Biochemist: The target is a PRC-barrel domain-containing protein from Syntrophomonadaceae, possibly just one domain of it, and the binder is a nanobody.

Target: MKLRNILSLPVFYEPTATVIGSVKEVVVDDSYRIDYLIINTNESEVRMIPSPCFVLGQHAVLIHDMASIKPCPAREESTVYEKKVGDVIYDEQGREVGAVSDFIISAQDHRVWGVEVYSGALNDILQGRCEIPLDQVTWKSITSAVIESERRA

Starting nanobody: EVQLVESGGGLVQPGGSLRLSCAASGRTSSTFLYGWFRQAPGKGRELVASILVDNDYTYYPDSVEGRFTISRDNAKRMVYLQMNSLRAEDTAVYYCAAPVVGGGGGYYTYWGQGTQVTVSS

Modelled complex:
Amino acid sequence: MKLRNILSLPVFYEPTATVIGSVKEVVVDDSYRIDYLIINTNESEVRMIPSPCFVLGQHAVLIHDMASIKPCPAREESTVYEKKVGDVIYDEQGREVGAVSDFIISAQDHRVWGVEVYSGALNDILQGRCEIPLDQVTWKSITSAVIESERRA
Amino acid sequence: EVQLVESGGGLVQPGGSLRLSCAASGRTSSTFLYGWFRQAPGKGRELVASILVDNDYTYYPDSVEGRFTISRDNAKRMVYLQMNSLRAEDTAVYYCAAPVVGGGGGYYTYWGQGTQVTVSS
């Protein structure tokens, strides 16, 4: 699932079948995993939910224990997502392919497995955006990456 | 709108097994989750199993873990609760429930009418 599709999802407390808030931000760590979610509660409070404490669905984030909702940690640095979205993608010949437009999340294990690439509005409309496995991406600088040929696992 | 109809409740001896069924109808394409809840007399409703439609992820509270199994048959629009090793404290009305996503980010919950399960010697 695309990381942007997690934003604004309702947070569903299953034991009482109630919505208790919505996702404000998805925090991805340097290992390319969701570390925690930042949520807005129904009381307009900003809180966090650690990665082990929620289940990702396409239509809701599920929690089973209200104690999983914790105060937000202090954060002074940009997340990996904030740093890498907008990076230019080149092929192995140095040709510009597009730019990182989103991360692709595994809902089952909360990992980033790939990147979405924006390659122009018309091309994206006709063919959809390309999804590139993360193991085919080499980050060359703070603003750029190179994609490689498919590797054997 | 989604309609849910439970069946398969009854009287069973301690240690016995029972399988509940939930027939789902109506606009089920927007249903992302099915849950089984139970309510004993004088108590609140308690979630005992859920299944996420996306990938069949299942959840069980500790009180029933290892004894109850939720499953579904998408072609038949059925949700099942297999209950094994039943105990007297499992006596309750059992409800099938499904939330439905609304456009405004609110919550939606559809409930069946319930089916009685009685565990007694």
């Amino acid at each position: 699932m695309k990381l942007r599709n997690i934003l604004s999802l309702p947070v569903f407390y299953e034991p009482t079948a109630t919505v208790i808030g919505s996702v404000k931000e998805v925090v991805v760590d340097d290992s390319y995993r969701i570390d925690y979610l930042i949520i807005n509660t129904n009381e307009s409070e900003v809180r966090m939910i650690p990665s082990p404490c929620f289940v990702l669905g396409q239509h809701a984030v599920l929690i089973h224990d209200m104690a999983s909702i914790k105060p937000c940690p202090a954060r002074e640095e940009s997340t990996v997502y904030e740093k890498k979205v907008g990076d230019v993608i080149y092929d192995e010949q140095g040709r510009e392919v597009g730019a990182v437009s989103d991360f692709i999340i595994s809902a089952q294990d909360h990992r980033v497995w790939g990147v979405e690439v924006y390659s122009g509005a018309l091309n994206d409309i006709l063919q959809g955006r390309c999804e590139i496995p993360l193991d085919q991406v080499t980050w060359k600088s703070i603003t750029s990456a190179v994609i490689e040929s498919e590797r054997r696992a | 709108e989604v309609q849910l109809v439970e069946s398969g409740g009854g009287l069973v001896q301690p240690g016995g097994s029972l399988r509940l069924s939930c027939a789902a109808s109506g606009r089920t394409s927007s249903t992302f989750l099915y849950g089984w809840f139970r309510q004993a007399p004088g108590k609140g409703r308690e979630l005992v199993a859920s299944i996420l439609v996306d990938n069949d992820y299942t959840y069980y509270p500790d009180s029933v873990e290892g004894r109850f199994t939720i499953s579904r048959d998408n072609a038949k629009r059925m949700v099942y609760l297999q209950m094994n090793s039943l105990r007297a404290e499992d006596t309750a009305v059992y409800y099938c429930a499904a939330p439905v996503v609304g456009g405004g980010g609110g919550y939606y919950t559809y409930w069946g009418q319930g089916t009685q399960v009685t565990v007694s010697s």

Where do they meet?

Structural biologist: On a patch of the target combining strand residues, including Phe12, Ala17, Val19, Ala60 and Leu62, with loop residues such as Glu14, Gln58, His59 and His64. All three CDRs and some framework residues reach it. Numbering runs sequentially along each chain, with no antibody scheme. Every structure and binding outcome here comes from computation, not measurement.

Biochemist: Evaluate the effect of L33Y on the nanobody's predicted affinity for the target.

Structural biologist: Predicted affinity increases. Leu33, in CDR1, lies against the target's Phe12, Glu14 and Leu62. Tyrosine keeps those contacts and adds a hydrogen bond to Glu14, so a ring with a polar tip seems to suit this partly greasy, partly charged spot. Elsewhere, the binder's Thr109 bonds to the backbone of target Ala17 and its Trp111 settles against that residue, while its Leu47 leaves target Pro15. This mutant becomes the incumbent, the best design so far, on which further changes are made.

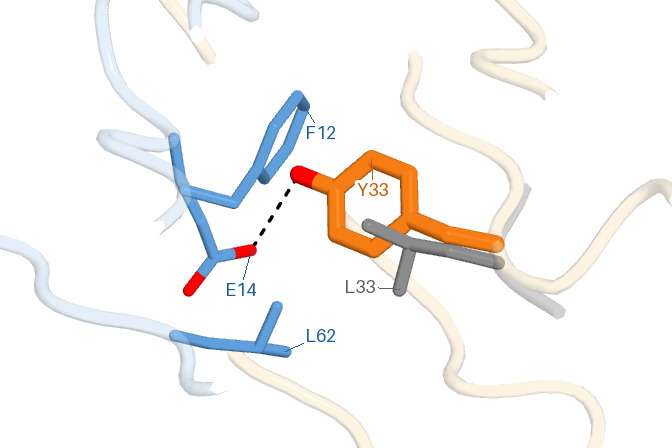
L33Y beside target Phe12, Glu14 and Leu62, with the old side chain gray, the new one orange and target residues blue. Dashes in these pictures mark polar contacts in a single prediction; the discussion ignores those that don't recur across predictions.

Biochemist: Might the Y59F+Y107F mutant be expected to bind more poorly?

Structural biologist: No, it is predicted to bind better, and both changes are kept. Each removes a hydroxyl. In CDR2, residue 59 rests on the target's His64 either way. In CDR3, Phe107 retains tyrosine's contacts with target Pro10 and Val19 and also reaches Phe12. A plain ring may suit those nonpolar neighbors, though this pair alone cannot tell us which change matters.

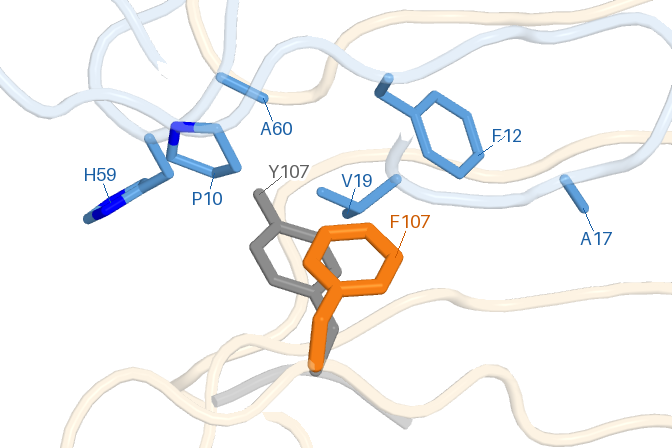
Y107F with target Pro10, Phe12, Ala17, Val19, His59 and Ala60.

Biochemist: I'm curious whether T31I leaves the target bound more firmly in the model than the incumbent does.

Structural biologist: No, about as firmly, by prediction. Neither threonine nor isoleucine at this CDR1 position makes lasting contact with the target, so the incumbent stays.

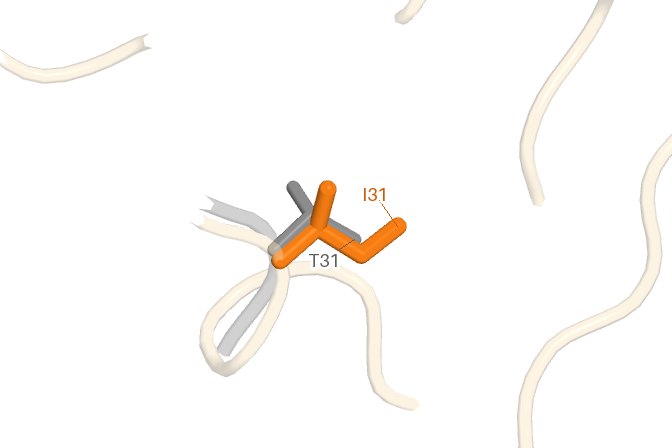
T31I, with no target residue close enough to draw.

Biochemist: What does F32L+Y33G do to computed affinity?

Structural biologist: Computed affinity falls sharply, and no reliable binding arrangement emerges. In the incumbent, Phe32 covers the target's His59 and Ala60, while Tyr33 spans Phe12, Glu14 and Leu62. Removing both rings presumably strips away much of CDR1's packing, along with its hydrogen bond to Glu14.

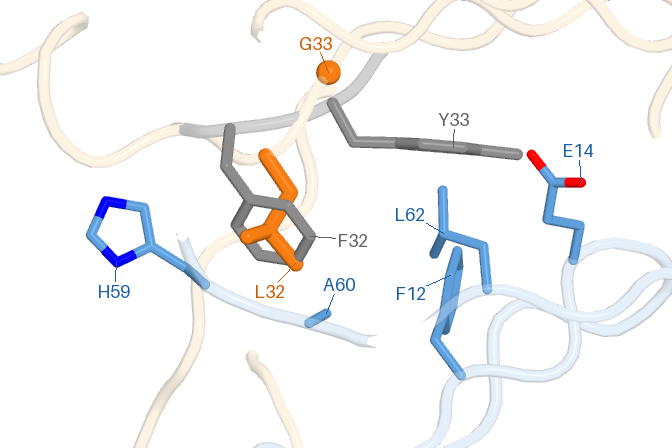
F32L+Y33G with target Phe12, Glu14, His59, Ala60 and Leu62.

Biochemist: Would you expect F59Y to bind more poorly?

Structural biologist: No, predicted binding is similar, and the incumbent keeps Phe59. Either ring sits against the target's His64. Since restoring this hydroxyl makes little difference, the earlier gain from the pair probably comes from Y107F.

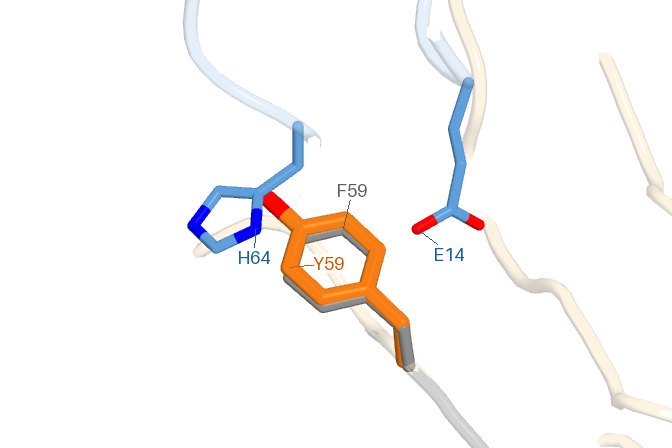
F59Y with target Glu14 and His64.

Biochemist: Is F32Y+P99Q predicted to hold the target more firmly?

Structural biologist: No, far less firmly in the model. Yet Tyr32 still meets the target's His59 and Ala60, and Gln99, in CDR3, meets Phe12 as proline does. The binder's Val101 even picks up target His59. The contacts don't explain the loss. Both changes bring polar groups into packing positions, which could be costly, but I can't apportion the blame.

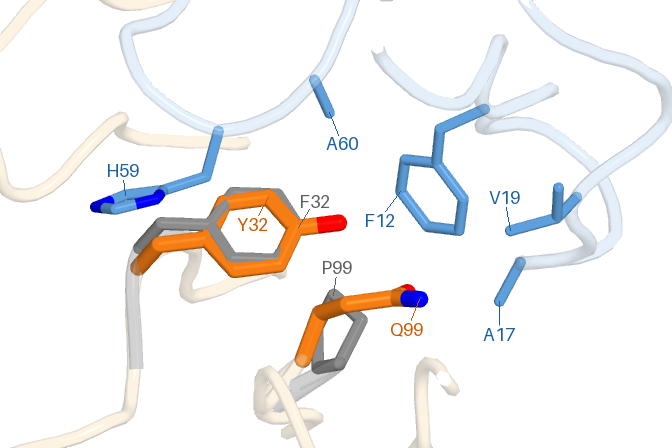
F32Y+P99Q with target Phe12, Ala17, Val19, His59 and Ala60.

Biochemist: Evaluate the effect of S29D+G106T on predicted affinity.

Structural biologist: There is no discernible effect on the prediction. Position 29 in CDR1 and position 106 in CDR3 have no persistent target contact before or after, so the added charge and bulk apparently go unused. Neither change is kept.

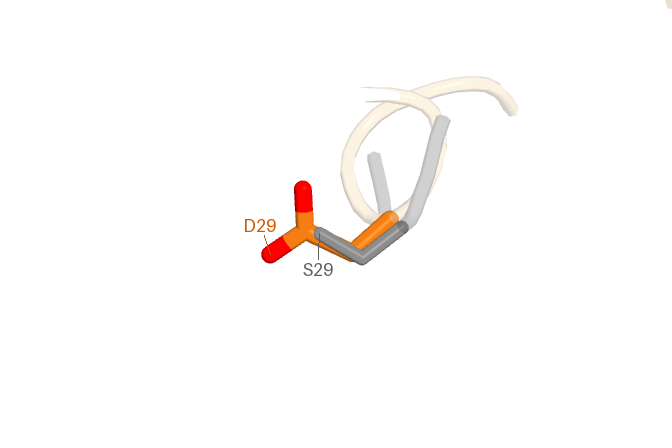
S29D, with no target residue near enough to show.

Biochemist: Might F32L+T109I be expected to bind more poorly?

Structural biologist: Yes, much poorer binding is expected. Leu32 keeps the target's Ala60 but trades His59 for Phe12. In CDR3, Ile109 touches target Phe12 and Ala17, but it has no hydroxyl, and Thr109's bond to the Ala17 backbone is gone. The binder's Tyr33 also loses its bond to Glu14, while Leu47 regains target Pro15. I infer that the new greasy contacts fail to make up for the lost ring and hydrogen bonds.

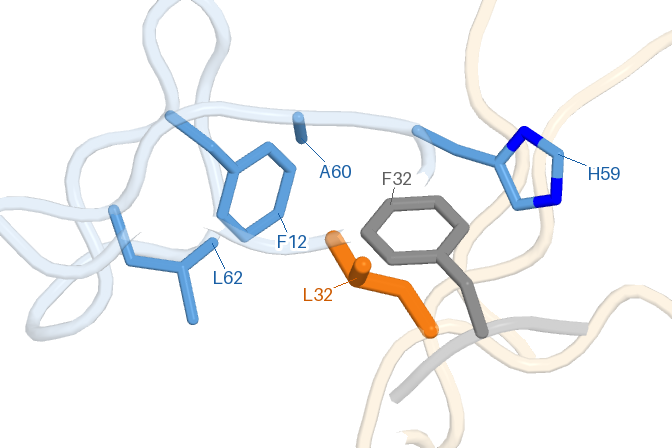
F32L with target Phe12, His59, Ala60 and Leu62.

Biochemist: I'd appreciate your insight on whether S50K+P99Y gives a firmer modelled grip.

Structural biologist: No, the modelled grip is far weaker, and the nanobody finds no convincing placement. Ser50, in CDR2, hydrogen-bonds to the target's Glu14 in the incumbent, and Pro99 sits against Phe12. Lysine near glutamate sounds attractive, but both replacements are much larger, and either could crowd the interface.

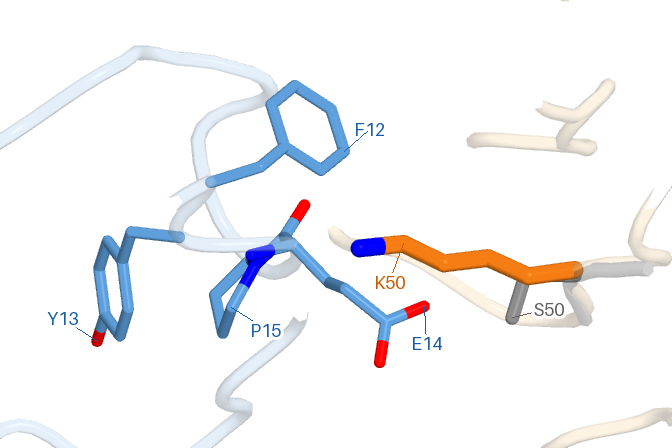
S50K laid onto the earlier design's pose, with target Phe12, Tyr13, Glu14 and Pro15.

Biochemist: How does F32G+F59L affect predicted affinity?

Structural biologist: Predicted affinity drops steeply, with no dependable model of the complex. Glycine leaves no side chain to cover the target's His59 and Ala60, and leucine replaces the ring lying against His64. Either loss could contribute.

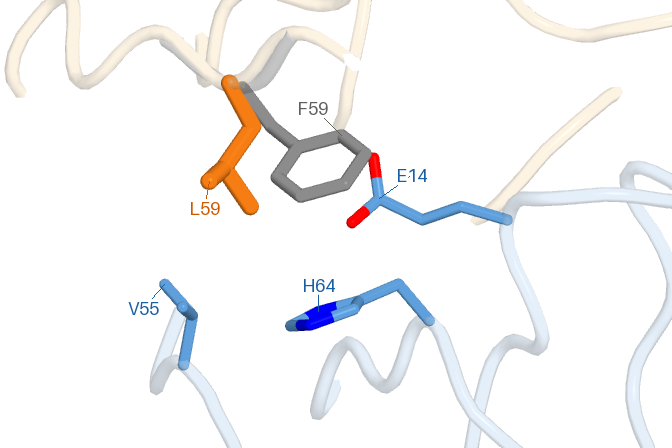
F59L laid onto the earlier design's pose, with target Glu14, Val55 and His64.

Biochemist: Should we expect poorer binding from P99V+F107P?

Structural biologist: No, computed binding is about the same. Val99 keeps proline's contact with the target's Phe12. Pro107 gives up Phe12 but holds Pro10 and Val19, and the binder's Val101 gains target His59. Compact nonpolar residues seem acceptable at both positions, though opposing effects could be cancelling. The incumbent stands.

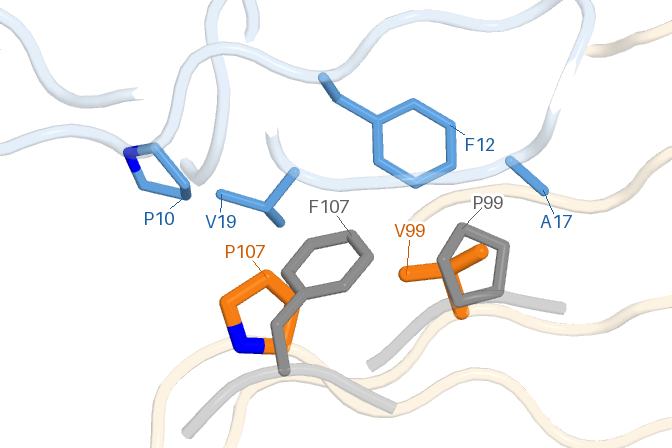
P99V+F107P with target Pro10, Phe12, Ala17 and Val19.

Biochemist: I'm curious whether S50T is predicted to hold the target more firmly than the incumbent.

Structural biologist: No, it is predicted to hold far less firmly, and no trustworthy pose appears. Threonine keeps a hydroxyl and adds only a methyl group. Perhaps that branch crowds the site or turns the hydroxyl away from the target's Glu14. Tight space would fit the lysine mutant too, although that one carries a second change.

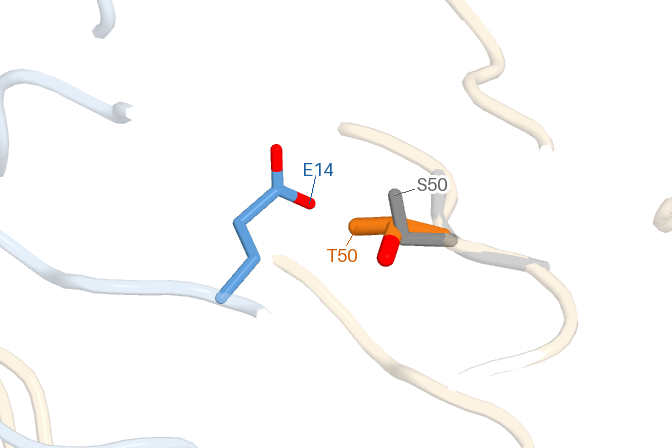
S50T laid onto the earlier design's pose, beside target Glu14.

Biochemist: Evaluate the effect of F32R+Y33N on computed affinity.

Structural biologist: Computed affinity decreases greatly, and the nanobody docks differently. Arg32 leaves the target's His59 and Ala60 to lie on Val19 and hydrogen-bond to Ser22, Asn42 and the Gly21 backbone. Asn33 abandons Phe12, Glu14 and Leu62, touching target Thr18 and Val19 and bonding to the backbones of Ala17 and Val19. These polar contacts apparently cannot replace what the rings provide in the original pose.

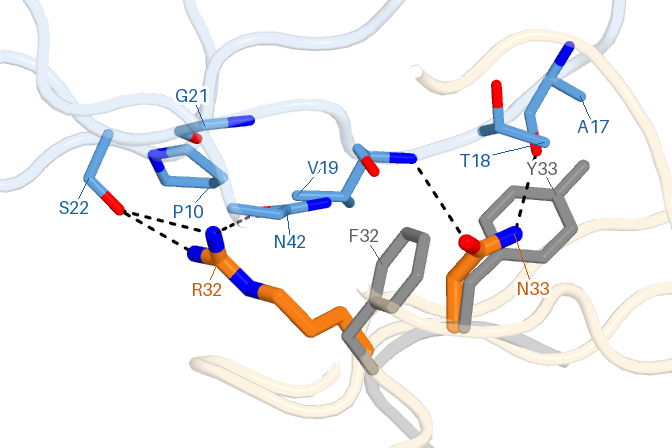
F32R+Y33N, with the old binder laid onto the new pose, near target Pro10, Ala17, Thr18, Val19, Gly21, Ser22 and Asn42.

Biochemist: Might F32G alone be expected to bind more poorly?

Structural biologist: Yes, far poorer binding is predicted, without any well-defined complex. This isolates position 32: the change is damaging even with Phe59 intact. The Phe32 ring probably matters for its packing against the target's His59 and Ala60, and glycine may also loosen CDR1.

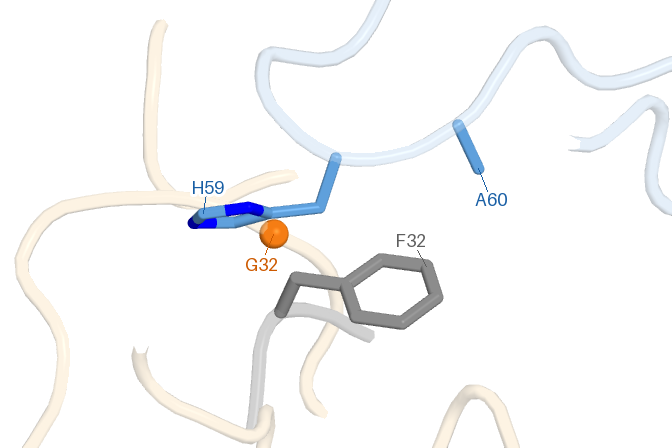
F32G with target His59 and Ala60.

Biochemist: Does T31I+P99A leave the target more firmly bound in the model?

Structural biologist: Yes, firmer binding is predicted, and this mutant becomes the incumbent. Ile31 still has no stable target contact. Ala99 keeps the contact with the target's Phe12, and the binder's Val101 gains target His59. Since T31I alone makes little difference, P99A is the likely cause, perhaps only in combination with it. Alanine may let CDR3 settle more comfortably, but the contacts don't show why, as Val101 also reaches His59 in mutants that fail to improve.

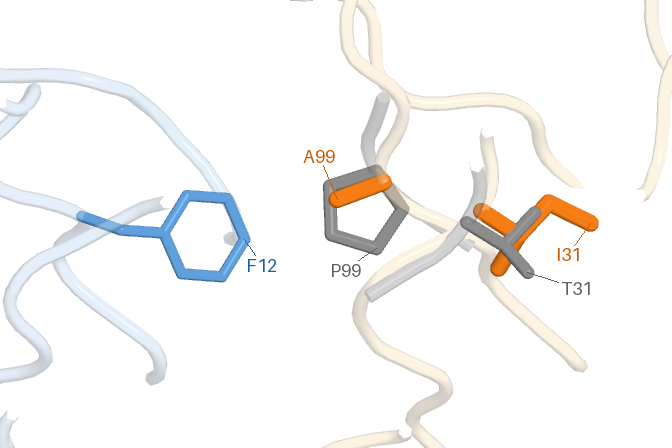
T31I+P99A with target Phe12.

Biochemist: What is the effect of G104D+G106T on predicted affinity?

Structural biologist: Predicted affinity is essentially unchanged. Neither CDR3 position engages the target consistently, before or after. The binder's Phe107 recovers a contact with target Phe12 that the incumbent lacks, with no evident benefit, so the incumbent stays.

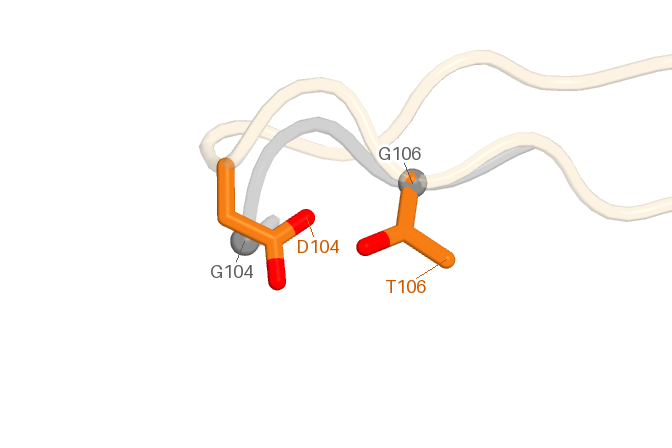
G104D+G106T, with no target residue close enough to draw.

Biochemist: Which design comes out best overall?

Structural biologist: The one carrying T31I+L33Y+Y59F+P99A+Y107F. It is predicted to bind far better than the starting nanobody, though confidence in its modelled interface is only moderate.

Final nanobody: EVQLVESGGGLVQPGGSLRLSCAASGRTSSIFYYGWFRQAPGKGRELVASILVDNDYTFYPDSVEGRFTISRDNAKRMVYLQMNSLRAEDTAVYYCAAAVVGGGGGFYTYWGQGTQVTVSS

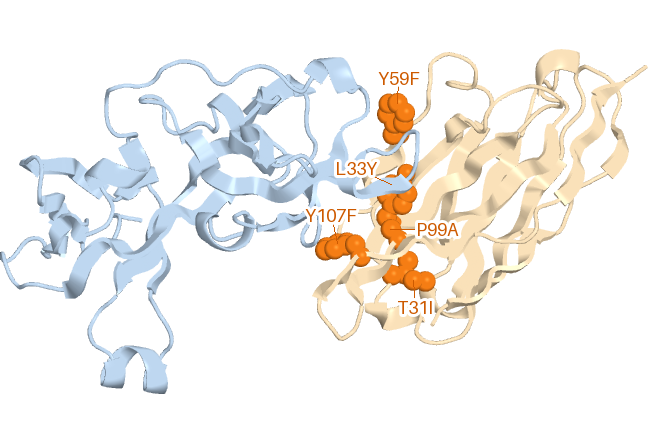
The whole final complex, with the target pale blue, the binder pale orange and the side chains that differ from the start as orange spheres.

Biochemist: So what does this target want from a binder?

Structural biologist: The predictions favor two aromatic anchors in CDR1: Phe32 against the target's His59 and Ala60, and Tyr33 across Phe12 and Leu62, hydrogen-bonding to Glu14. They favor serine at binder position 50 as another partner for Glu14. In CDR3, they favor a small nonpolar residue at 99, with alanine in the best design, and a nonpolar one at 107, such as phenylalanine, against target Pro10 and Val19. Either phenylalanine or tyrosine serves at 59, beside target His64. Thr109's bond to the target's Ala17 backbone looks worth keeping, though it is never changed alone.

The predictions argue against losing the CDR1 rings or enlarging Ser50, even by a methyl group. Tyrosine at 32 and glutamine or tyrosine at 99 are suspect too, on evidence from paired changes only. Changes at binder positions 29, 31, 104 and 106, which make no lasting target contact, show no predicted benefit of their own.